Side chain edits in a nanobody against a tetratricopeptide repeat protein

The target is a bacterial tetratricopeptide repeat protein: MAEQKKTRRQTLEELVAKKPDDAFSRYGLAMECMNSGDPSAADQHFRALLERNADYVPAYLMYGQLLARESRTSEAKRILSSGMAAAAKKGDQHARSEMETLLNELS

The starting nanobody, numbered sequentially along its chain, is: QLQLVESGGGLVQAGGSMRLSCAASGFTRISEMGWHRQAPGKQRELVAKIFFGVPDYDDSVKGRFTISRDNTKNTVYLQMNSLKVEDTAVYYCAAVIFGTSGWVTYWGQGTQVTVSS

The two are predicted to dock like this:
């Protein structure tokens, strides 16, 4: 127990395995992968998250940022546009505005 | 306003117990809450944290301290039992959220815990 501490990533991987449809834990895993320099894993988890949770607005901005940083600009624009639509549907004007700003910067 | 407010510190005799509370306001989603402490002349160090509901403790406090979180109130607690003089420190609440460039940590102002022999 004391000799083997789990990393944030290991903890999140276990949580996602237990509840694969939970948006919050999978978002955390995608973010952890992105922050630890594993953009391929982050991409996979963002895609899986939005496939099962298309209304999870925070993921669109973060995934759009990941794609933009990876020079995948056309994909980033599509994700941000989808995110703006999801944010509008939920009445989240702040999130919509943030994504619009990034989308305009990519144009 | 994003704020962390600690309460519950004070003076206690060795062997005694104390419970710290930290209320977070203005946060929408908090991935981790926890407690760090800083003794005089020392660096701030982790005491206990809860990350996505999973607790983790520094070895020096295992079995004596218990961290818990009430998500409905965005409040984290630290139950400190069997207190020792070396537990004397300023205890800081920490909250970790997703930022645009990574994890962002916010800190409380701290609450003094003094354990007398």
């Amino acid at each position: 127990m004391a000799e083997q501490k789990k990393t944030r990533r290991q903890t999140l991987e276990e949580l996602v395995a237990k509840k694969p449809d939970d948006a919050f834990s999978r978002y955390g895993l995608a973010m952890e992968c992105m922050n630890s320099g594993d953009p391929s894993a982050a991409d996979q988890h963002f895609r899986a998250l939005l496939e099962r949770n298309a209304d999870y607005v925070p993921a669109y901005l973060m995934y759009g940022q990941l794609l933009a940083r990876e020079s995948r600009t056309s994909e980033a624009k599509r994700i941000l546009s989808s995110g703006m639509a999801a944010a509008a549907k939920k009445g989240d004007q702040h999130a919509r505005s943030e994504m619009e700003t990034l989308l305009n910067e990519l144009s | 306003q994003l704020q962390l407010v600690e309460s519950g510190g004070g003076l206690v005799q060795a062997g005694g117990s104390m419970r710290l509370s930290c209320a977070a306001s203005g946060f929408t989603r908090i991935s981790e809450m926890g407690w760090h402490r800083q003794a005089p002349g020392k660096q701030r160090e982790l005491v206990a944290k809860i990350f996505f509901g999973v607790p983790d403790y520094d070895d020096s406090v295992k079995g004596r301290f218990t961290i818990s979180r009430d998500n409905t109130k965005n409040t984290v607690y630290l139950q400190m039992n069997s207190l020792k003089v070396e537990d004397t420190a300023v205890y800081y609440c920490a909250a970790v959220i997703f930022g645009t460039s990574g994890w962002v940590t916010y800190w409380g102002q701290g609450t003094q815990v003094t354990v007398s022999s």

All structures and binding effects here come from computed models of the complex, not from measurements.

How does the S31E/F52I mutant bind compared with the starting design, our reference? The binder's Ser31 grazes target Phe24, while its Phe52, in the CDR2 loop, rests against target Leu12, Phe24, Ser25 and Gly28. The mutant is predicted to bind far more weakly, with no reliable bound arrangement. Isoleucine may not cover this helical surface as a flat ring does, though the added charge could also matter.

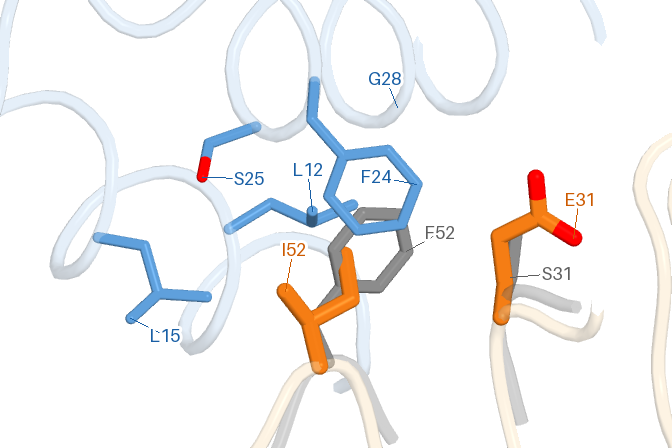
F52I and S31E, with old side chains in gray, new ones in orange, and target Leu12, Leu15, Phe24, Ser25 and Gly28 in blue. Only one of the repeated predictions is pictured each time, with dashes for its possible hydrogen bonds; the text goes by what most predictions agree on, which may be fewer bonds.

How would binding shift with F51Y/S101V? In the binder, Phe51 of CDR2 lies against target Arg8, Thr11 and Leu12, and Ser101 of CDR3 brushes target Asn35. Binding would likely weaken sharply, and the binder's placement becomes uncertain. Tyrosine's hydroxyl may be hard to bury here, but its effect cannot be separated from the valine's.

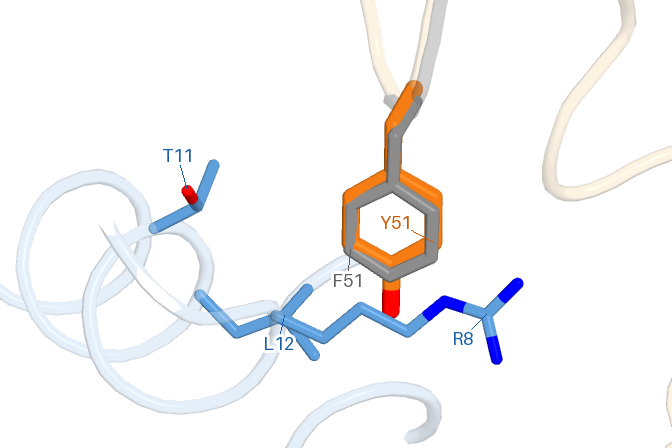
F51Y laid onto the reference's pose, beside target Arg8, Thr11 and Leu12.

Does binding go down after F51H/D56W? These edits replace the same Phe51 ring and the binder's Asp56, which forms a salt bridge with target Lys5. Yes, predicted binding falls steeply, and no convincing complex emerges. Histidine is more polar than phenylalanine and tryptophan has no charge, so both packing and charge pairing may suffer.

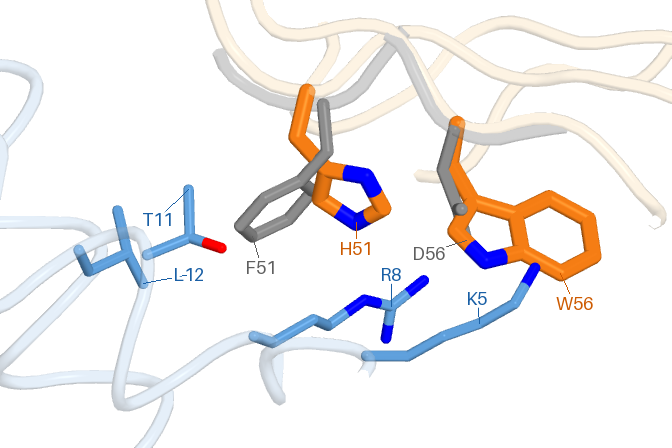
F51H and D56W laid onto the reference's pose, with target Lys5, Arg8, Thr11 and Leu12.

How does R29V/F52S compare with the reference? The binder's Arg29, in CDR1, lightly touches target Phe24 and Tyr56, and its Phe52 covers the target patch around Leu12 and Phe24. Modelled binding is much weaker, with no dependable pose. A small, polar serine would plausibly leave that greasy patch uncovered, whatever the valine contributes.

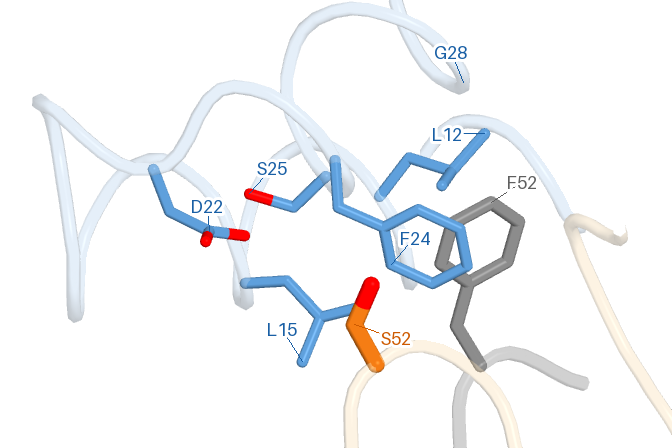
F52S with target Leu12, Leu15, Asp22, Phe24, Ser25 and Gly28.

What would happen if the binder took on G102H/W103Q? In its CDR3, Gly102 skims target Asn35, while Trp103 leans on target Arg8 and Glu32 and hydrogen bonds to the latter. Binding would probably weaken, and the new contacts are uncertain. Glutamine can donate a hydrogen bond but lacks tryptophan's broad face, and histidine might restrict the loop.

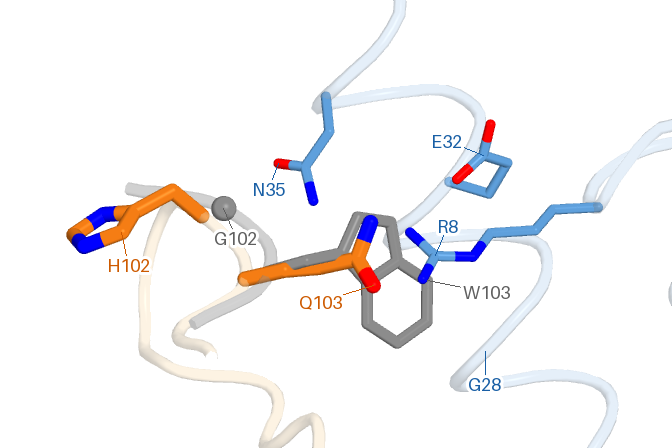
W103Q and G102H laid onto the reference's pose, near target Arg8, Gly28, Glu32 and Asn35.

Does binding drop with G99V/S101D? The binder's Gly99 and Ser101 make only glancing contact with target Met31 and Asn35, respectively. Yes, it is predicted to drop, leaving no trustworthy pose. Such light contacts do not explain the loss, though the loop may need glycine's flexibility.

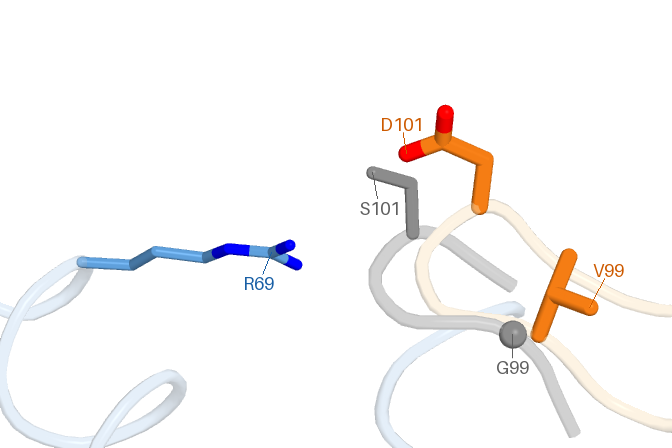
S101D and G99V with target Arg69.

How does the F98M/S101T mutant bind relative to the reference? The binder's Phe98, in CDR3, sits on target Met31, and its Ser101 just reaches target Asn35. It is predicted to bind more tightly and becomes the reference. Binder Met98 meets target Met31 and Glu32, binder Thr101 stays marginal, and binder Thr100 gains packing against target Met62. A flexible methionine may let the loop settle against the helices, although neither edit is tested alone.

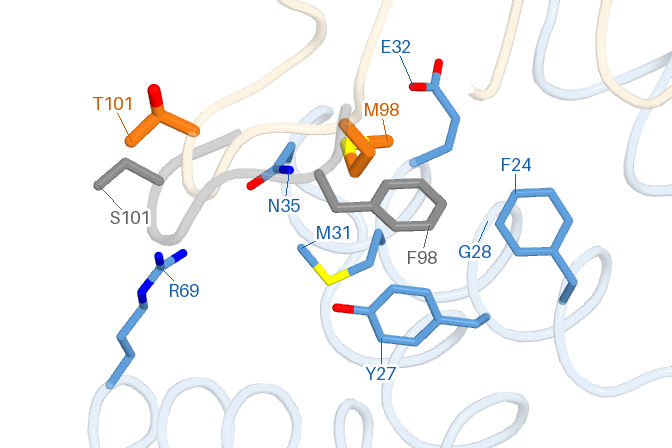
F98M and S101T with target Phe24, Tyr27, Gly28, Met31, Glu32, Asn35 and Arg69.

How would binding respond to E32D/T101V? The binder's own Glu32, in CDR1, forms a salt bridge with target Arg8, and its Thr101 grazes target Asn35. Binding would likely become much weaker, with no clear docking position. Aspartate keeps the charge but is one carbon shorter, so it may fall short of the arginine. The valine could also contribute, as both mutants carrying it fare poorly.

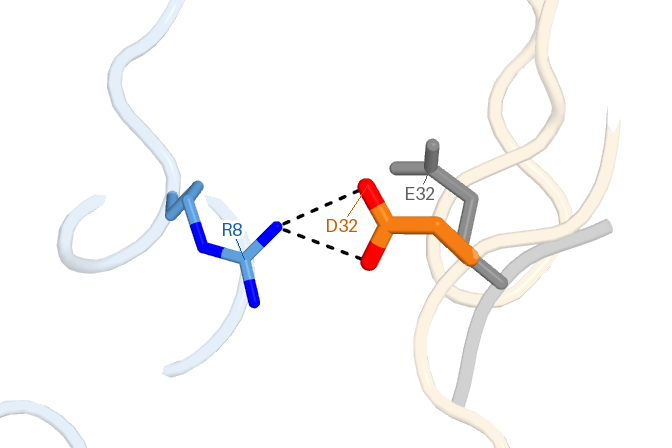
E32D beside target Arg8.

After D56A/M98W, does binding fall? Binder Asp56 pairs with target Lys5, and binder Met98 lies across target Met31 and Glu32. Yes, computed binding falls a long way, and the complex is poorly defined. Alanine cannot keep the salt bridge, and tryptophan may be too bulky against the helix.

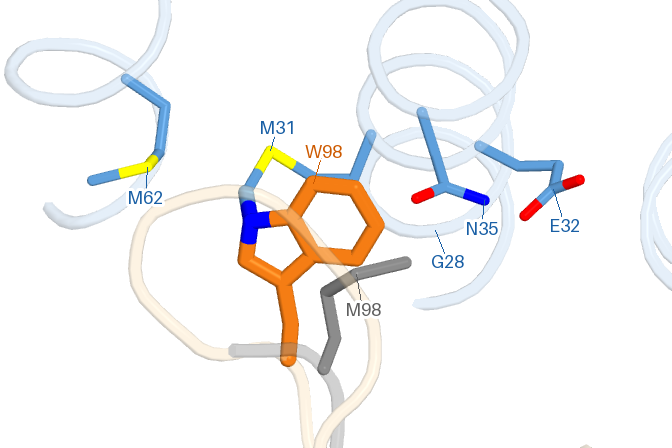
M98W with target Gly28, Met31, Glu32, Asn35 and Met62.

How does M98I/W103F bind next to the reference? Binder Met98 contacts target Met31 and Glu32, while binder Trp103 rests on target Arg8 and Leu12 and hydrogen bonds to target Glu32. Binding is predicted to be weaker. The new Ile98 meets target Phe24, Tyr27 and Met31, and the new Phe103 meets target Arg8, Gly28 and Glu32 without the hydrogen bond. Binder Arg29 picks up target Tyr27, but binder Val54 leaves target Thr11, and target Arg8 loses both its salt bridge to binder Glu32 and its like-charged neighbor, binder Lys49. The interface seems to shift at the cost of useful polar contacts.

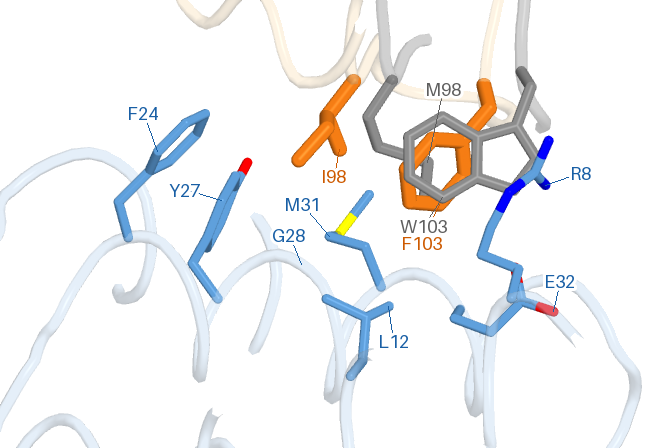
W103F and M98I with target Arg8, Leu12, Phe24, Tyr27, Gly28, Met31 and Glu32.

Which way would binding move with F51M/F52L? The binder's paired rings together cover target Arg8, Thr11, Leu12, Leu15, Phe24 and Ser25. It would probably weaken greatly, and the binder cannot be placed reliably. Both replacements are hydrophobic, which suggests that ring shape matters at one or both positions.

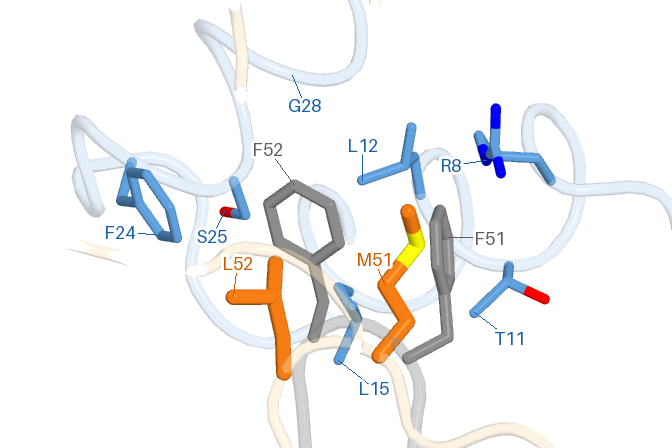
F52L and F51M with target Arg8, Thr11, Leu12, Leu15, Phe24, Ser25 and Gly28.

Does F51E/T100V lower binding? Binder Phe51 presses on the helix carrying target Leu12, and binder Thr100 on target Met62. Yes, a large loss is predicted, with no credible pose. Valine is close to threonine in size, so burying a charge beside the leucine seems the likelier problem.

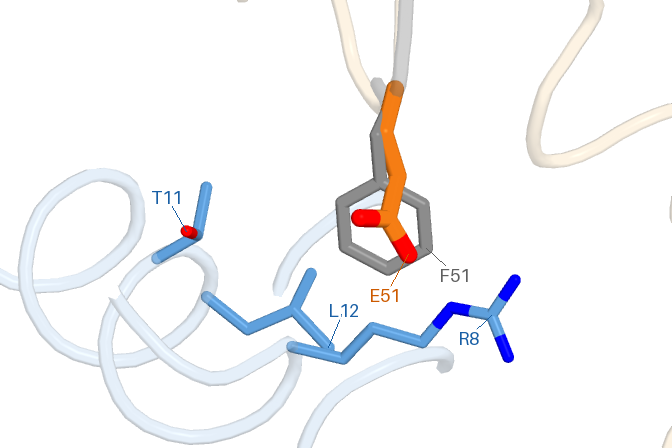
F51E laid onto the reference's pose, with target Arg8, Thr11 and Leu12.

How does the R29Q/S31P mutant compare? In the reference's CDR1, Arg29 now lies against target Phe24, which binder Ser31 only brushes. The mutant is expected to bind more tightly and takes over as the reference. Both new residues pack against target Phe24. Farther off, binder Met98 gains target Tyr27 and Gly28, and the backbone of binder Gly99 hydrogen bonds to target Asn35. Proline may stiffen CDR1 while adding a nonpolar face, but the credit belongs to the pair.

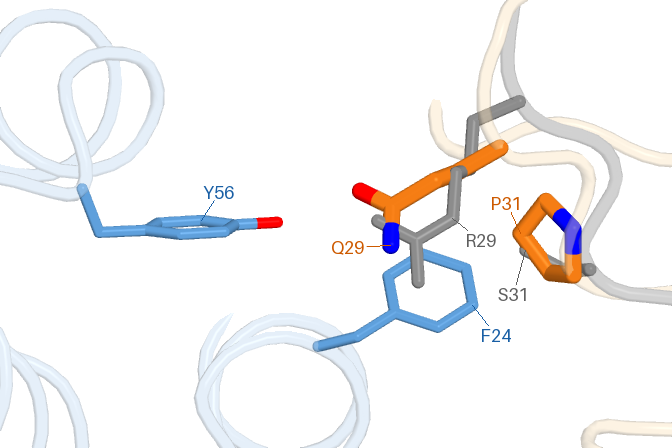
R29Q and S31P with target Phe24 and Tyr56.

How would binding shift with M98I alone? Binder Met98 currently touches target Tyr27, Gly28 and Met31. Binding would probably strengthen, and this mutant becomes the reference. The new Ile98 sits against target Met31 and Glu32, where a compact, less flexible side chain may fit more snugly. This points to W103F as the liability in M98I/W103F, although CDR1 has changed since then.

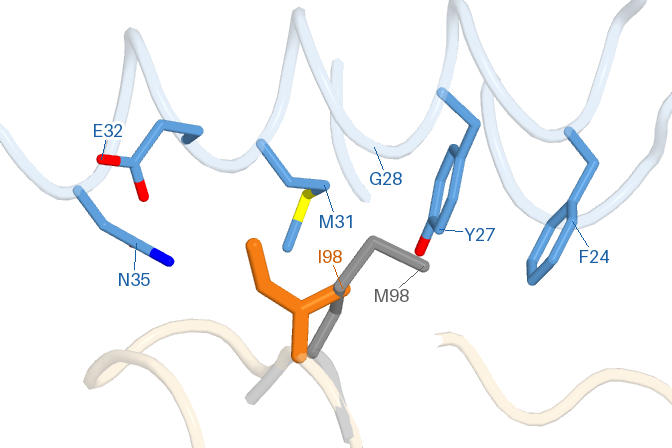
M98I with target Phe24, Tyr27, Gly28, Met31, Glu32 and Asn35.

Does binding decline after Q29W/T100S? Binder Gln29 rests on target Phe24 and now hydrogen bonds to target Tyr56, while binder Thr100 contacts target Met62. Yes, predicted binding declines sharply. The new Trp29 meets target Phe24 and Tyr27 without that hydrogen bond, and the new Ser100 only skims target Met34, Asn35, Gln65 and Arg69. Binder Gly99 also loses its bond to target Asn35. The larger ring apparently cannot make up for lost hydrogen bonds and threonine's missing methyl group.

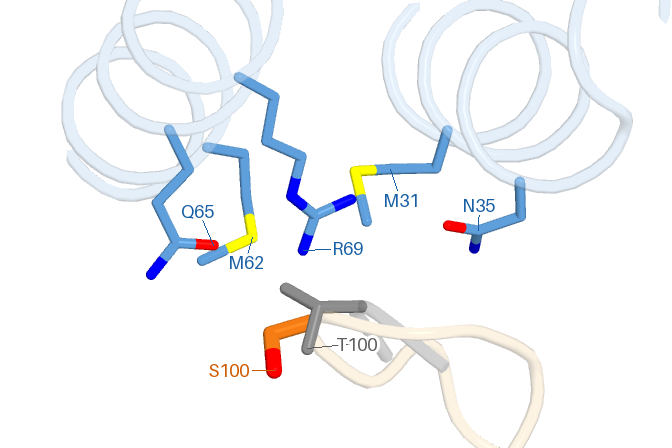
T100S with target Met31, Asn35, Met62, Gln65 and Arg69.

How does W103V bind compared with the reference? Binder Trp103 lies against target Arg8 and donates a hydrogen bond to target Glu32. Modelled binding is far weaker, with no settled pose. Valine has neither the reach nor a side chain donor, and this single edit suggests that tryptophan's size, its ring nitrogen or both are important.

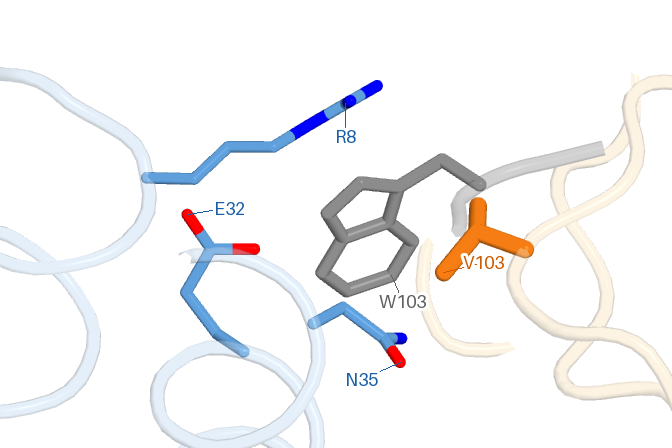
W103V laid onto the reference's pose, near target Arg8, Glu32 and Asn35.

What would V96D do to binding? The binder's Val96, in CDR3, scarcely reaches target Arg8. Binding would likely weaken. Yet the new Asp96 forms a salt bridge with that arginine, and the backbone of binder Thr100 gains a hydrogen bond to target Arg69, so the contacts do not explain the result. Stripping water from aspartate may cost more than it returns when binder Glu32 already pairs with the arginine.

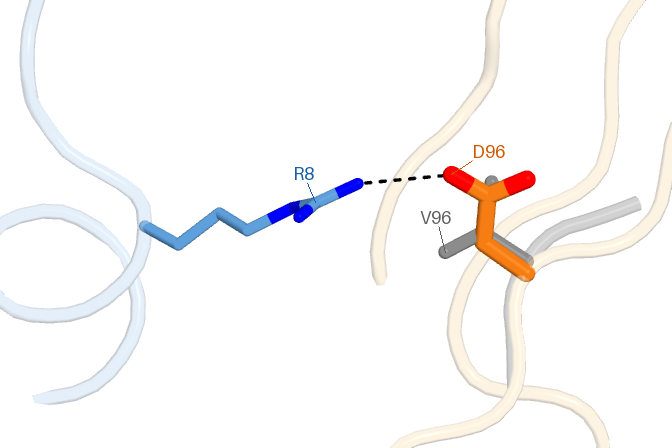
V96D beside target Arg8.

Does binding go down with F51N? Binder Phe51 still spans target Arg8, Thr11 and Leu12. Yes, it is predicted to go far down, and no reliable complex forms. Asparagine is probably too small and polar for this surface, and here no second edit shares the blame.

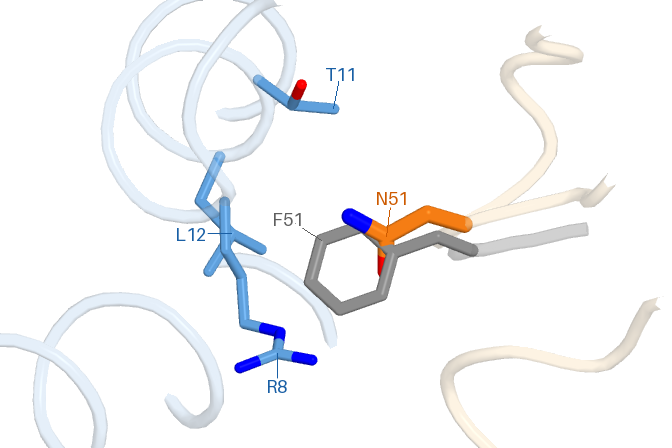
F51N with target Arg8, Thr11 and Leu12.

How does V54L/W103E fare against the reference? Binder Val54, in CDR2, nestles against target Thr11 and Leu15, and binder Trp103 engages target Arg8 and Glu32. Computed binding is much weaker, and the pose is uncertain. Glutamate removes the ring and may repel target Glu32, which leaves the leucine's own effect unknown.

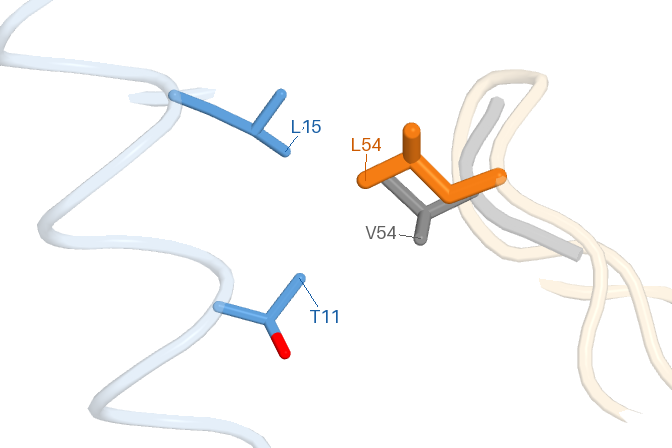
V54L laid onto the reference's pose, with target Thr11 and Leu15.

The best design overall carries R29Q/S31P/F98I/S101T, has a confidently modelled interface, and is predicted to bind far better than the start: QLQLVESGGGLVQAGGSMRLSCAASGFTQIPEMGWHRQAPGKQRELVAKIFFGVPDYDDSVKGRFTISRDNTKNTVYLQMNSLKVEDTAVYYCAAVIIGTTGWVTYWGQGTQVTVSS

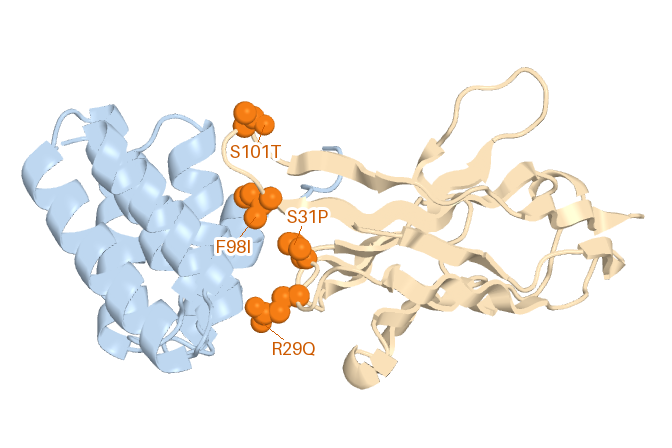
The whole final complex, with the target in pale blue, the binder in pale orange, and side chains that differ from the start as orange spheres.

For this target, the predictions favor an aromatic core on the binder. Its Phe51 covers target Arg8, Thr11 and Leu12, its Phe52 covers target Leu12, Phe24, Ser25 and Gly28, and its Trp103 combines packing against target Arg8 with a hydrogen bond to target Glu32. Single edits support binder positions 51 and 103, while the case for 52 rests on paired edits.

Around that core, they favor modestly sized binder residues: isoleucine at 98 against target Met31, glycine at 99 with its backbone bonded to target Asn35, threonine at 100 against target Met62, and glutamine at 29 with proline at 31 around target Phe24. The best design also keeps its Val54 against target Thr11 and Leu15, and salt bridges from its Glu32 and Asp56 to target Arg8 and Lys5, respectively.

The predictions argue against shrinking the binder's core rings or making them more polar, and against an extra acid at 96, even one that forms a salt bridge. More tentatively, since these edits come in pairs, they disfavor tryptophan at binder positions 29 and 98 and any shortening or removal of the two bridging acids.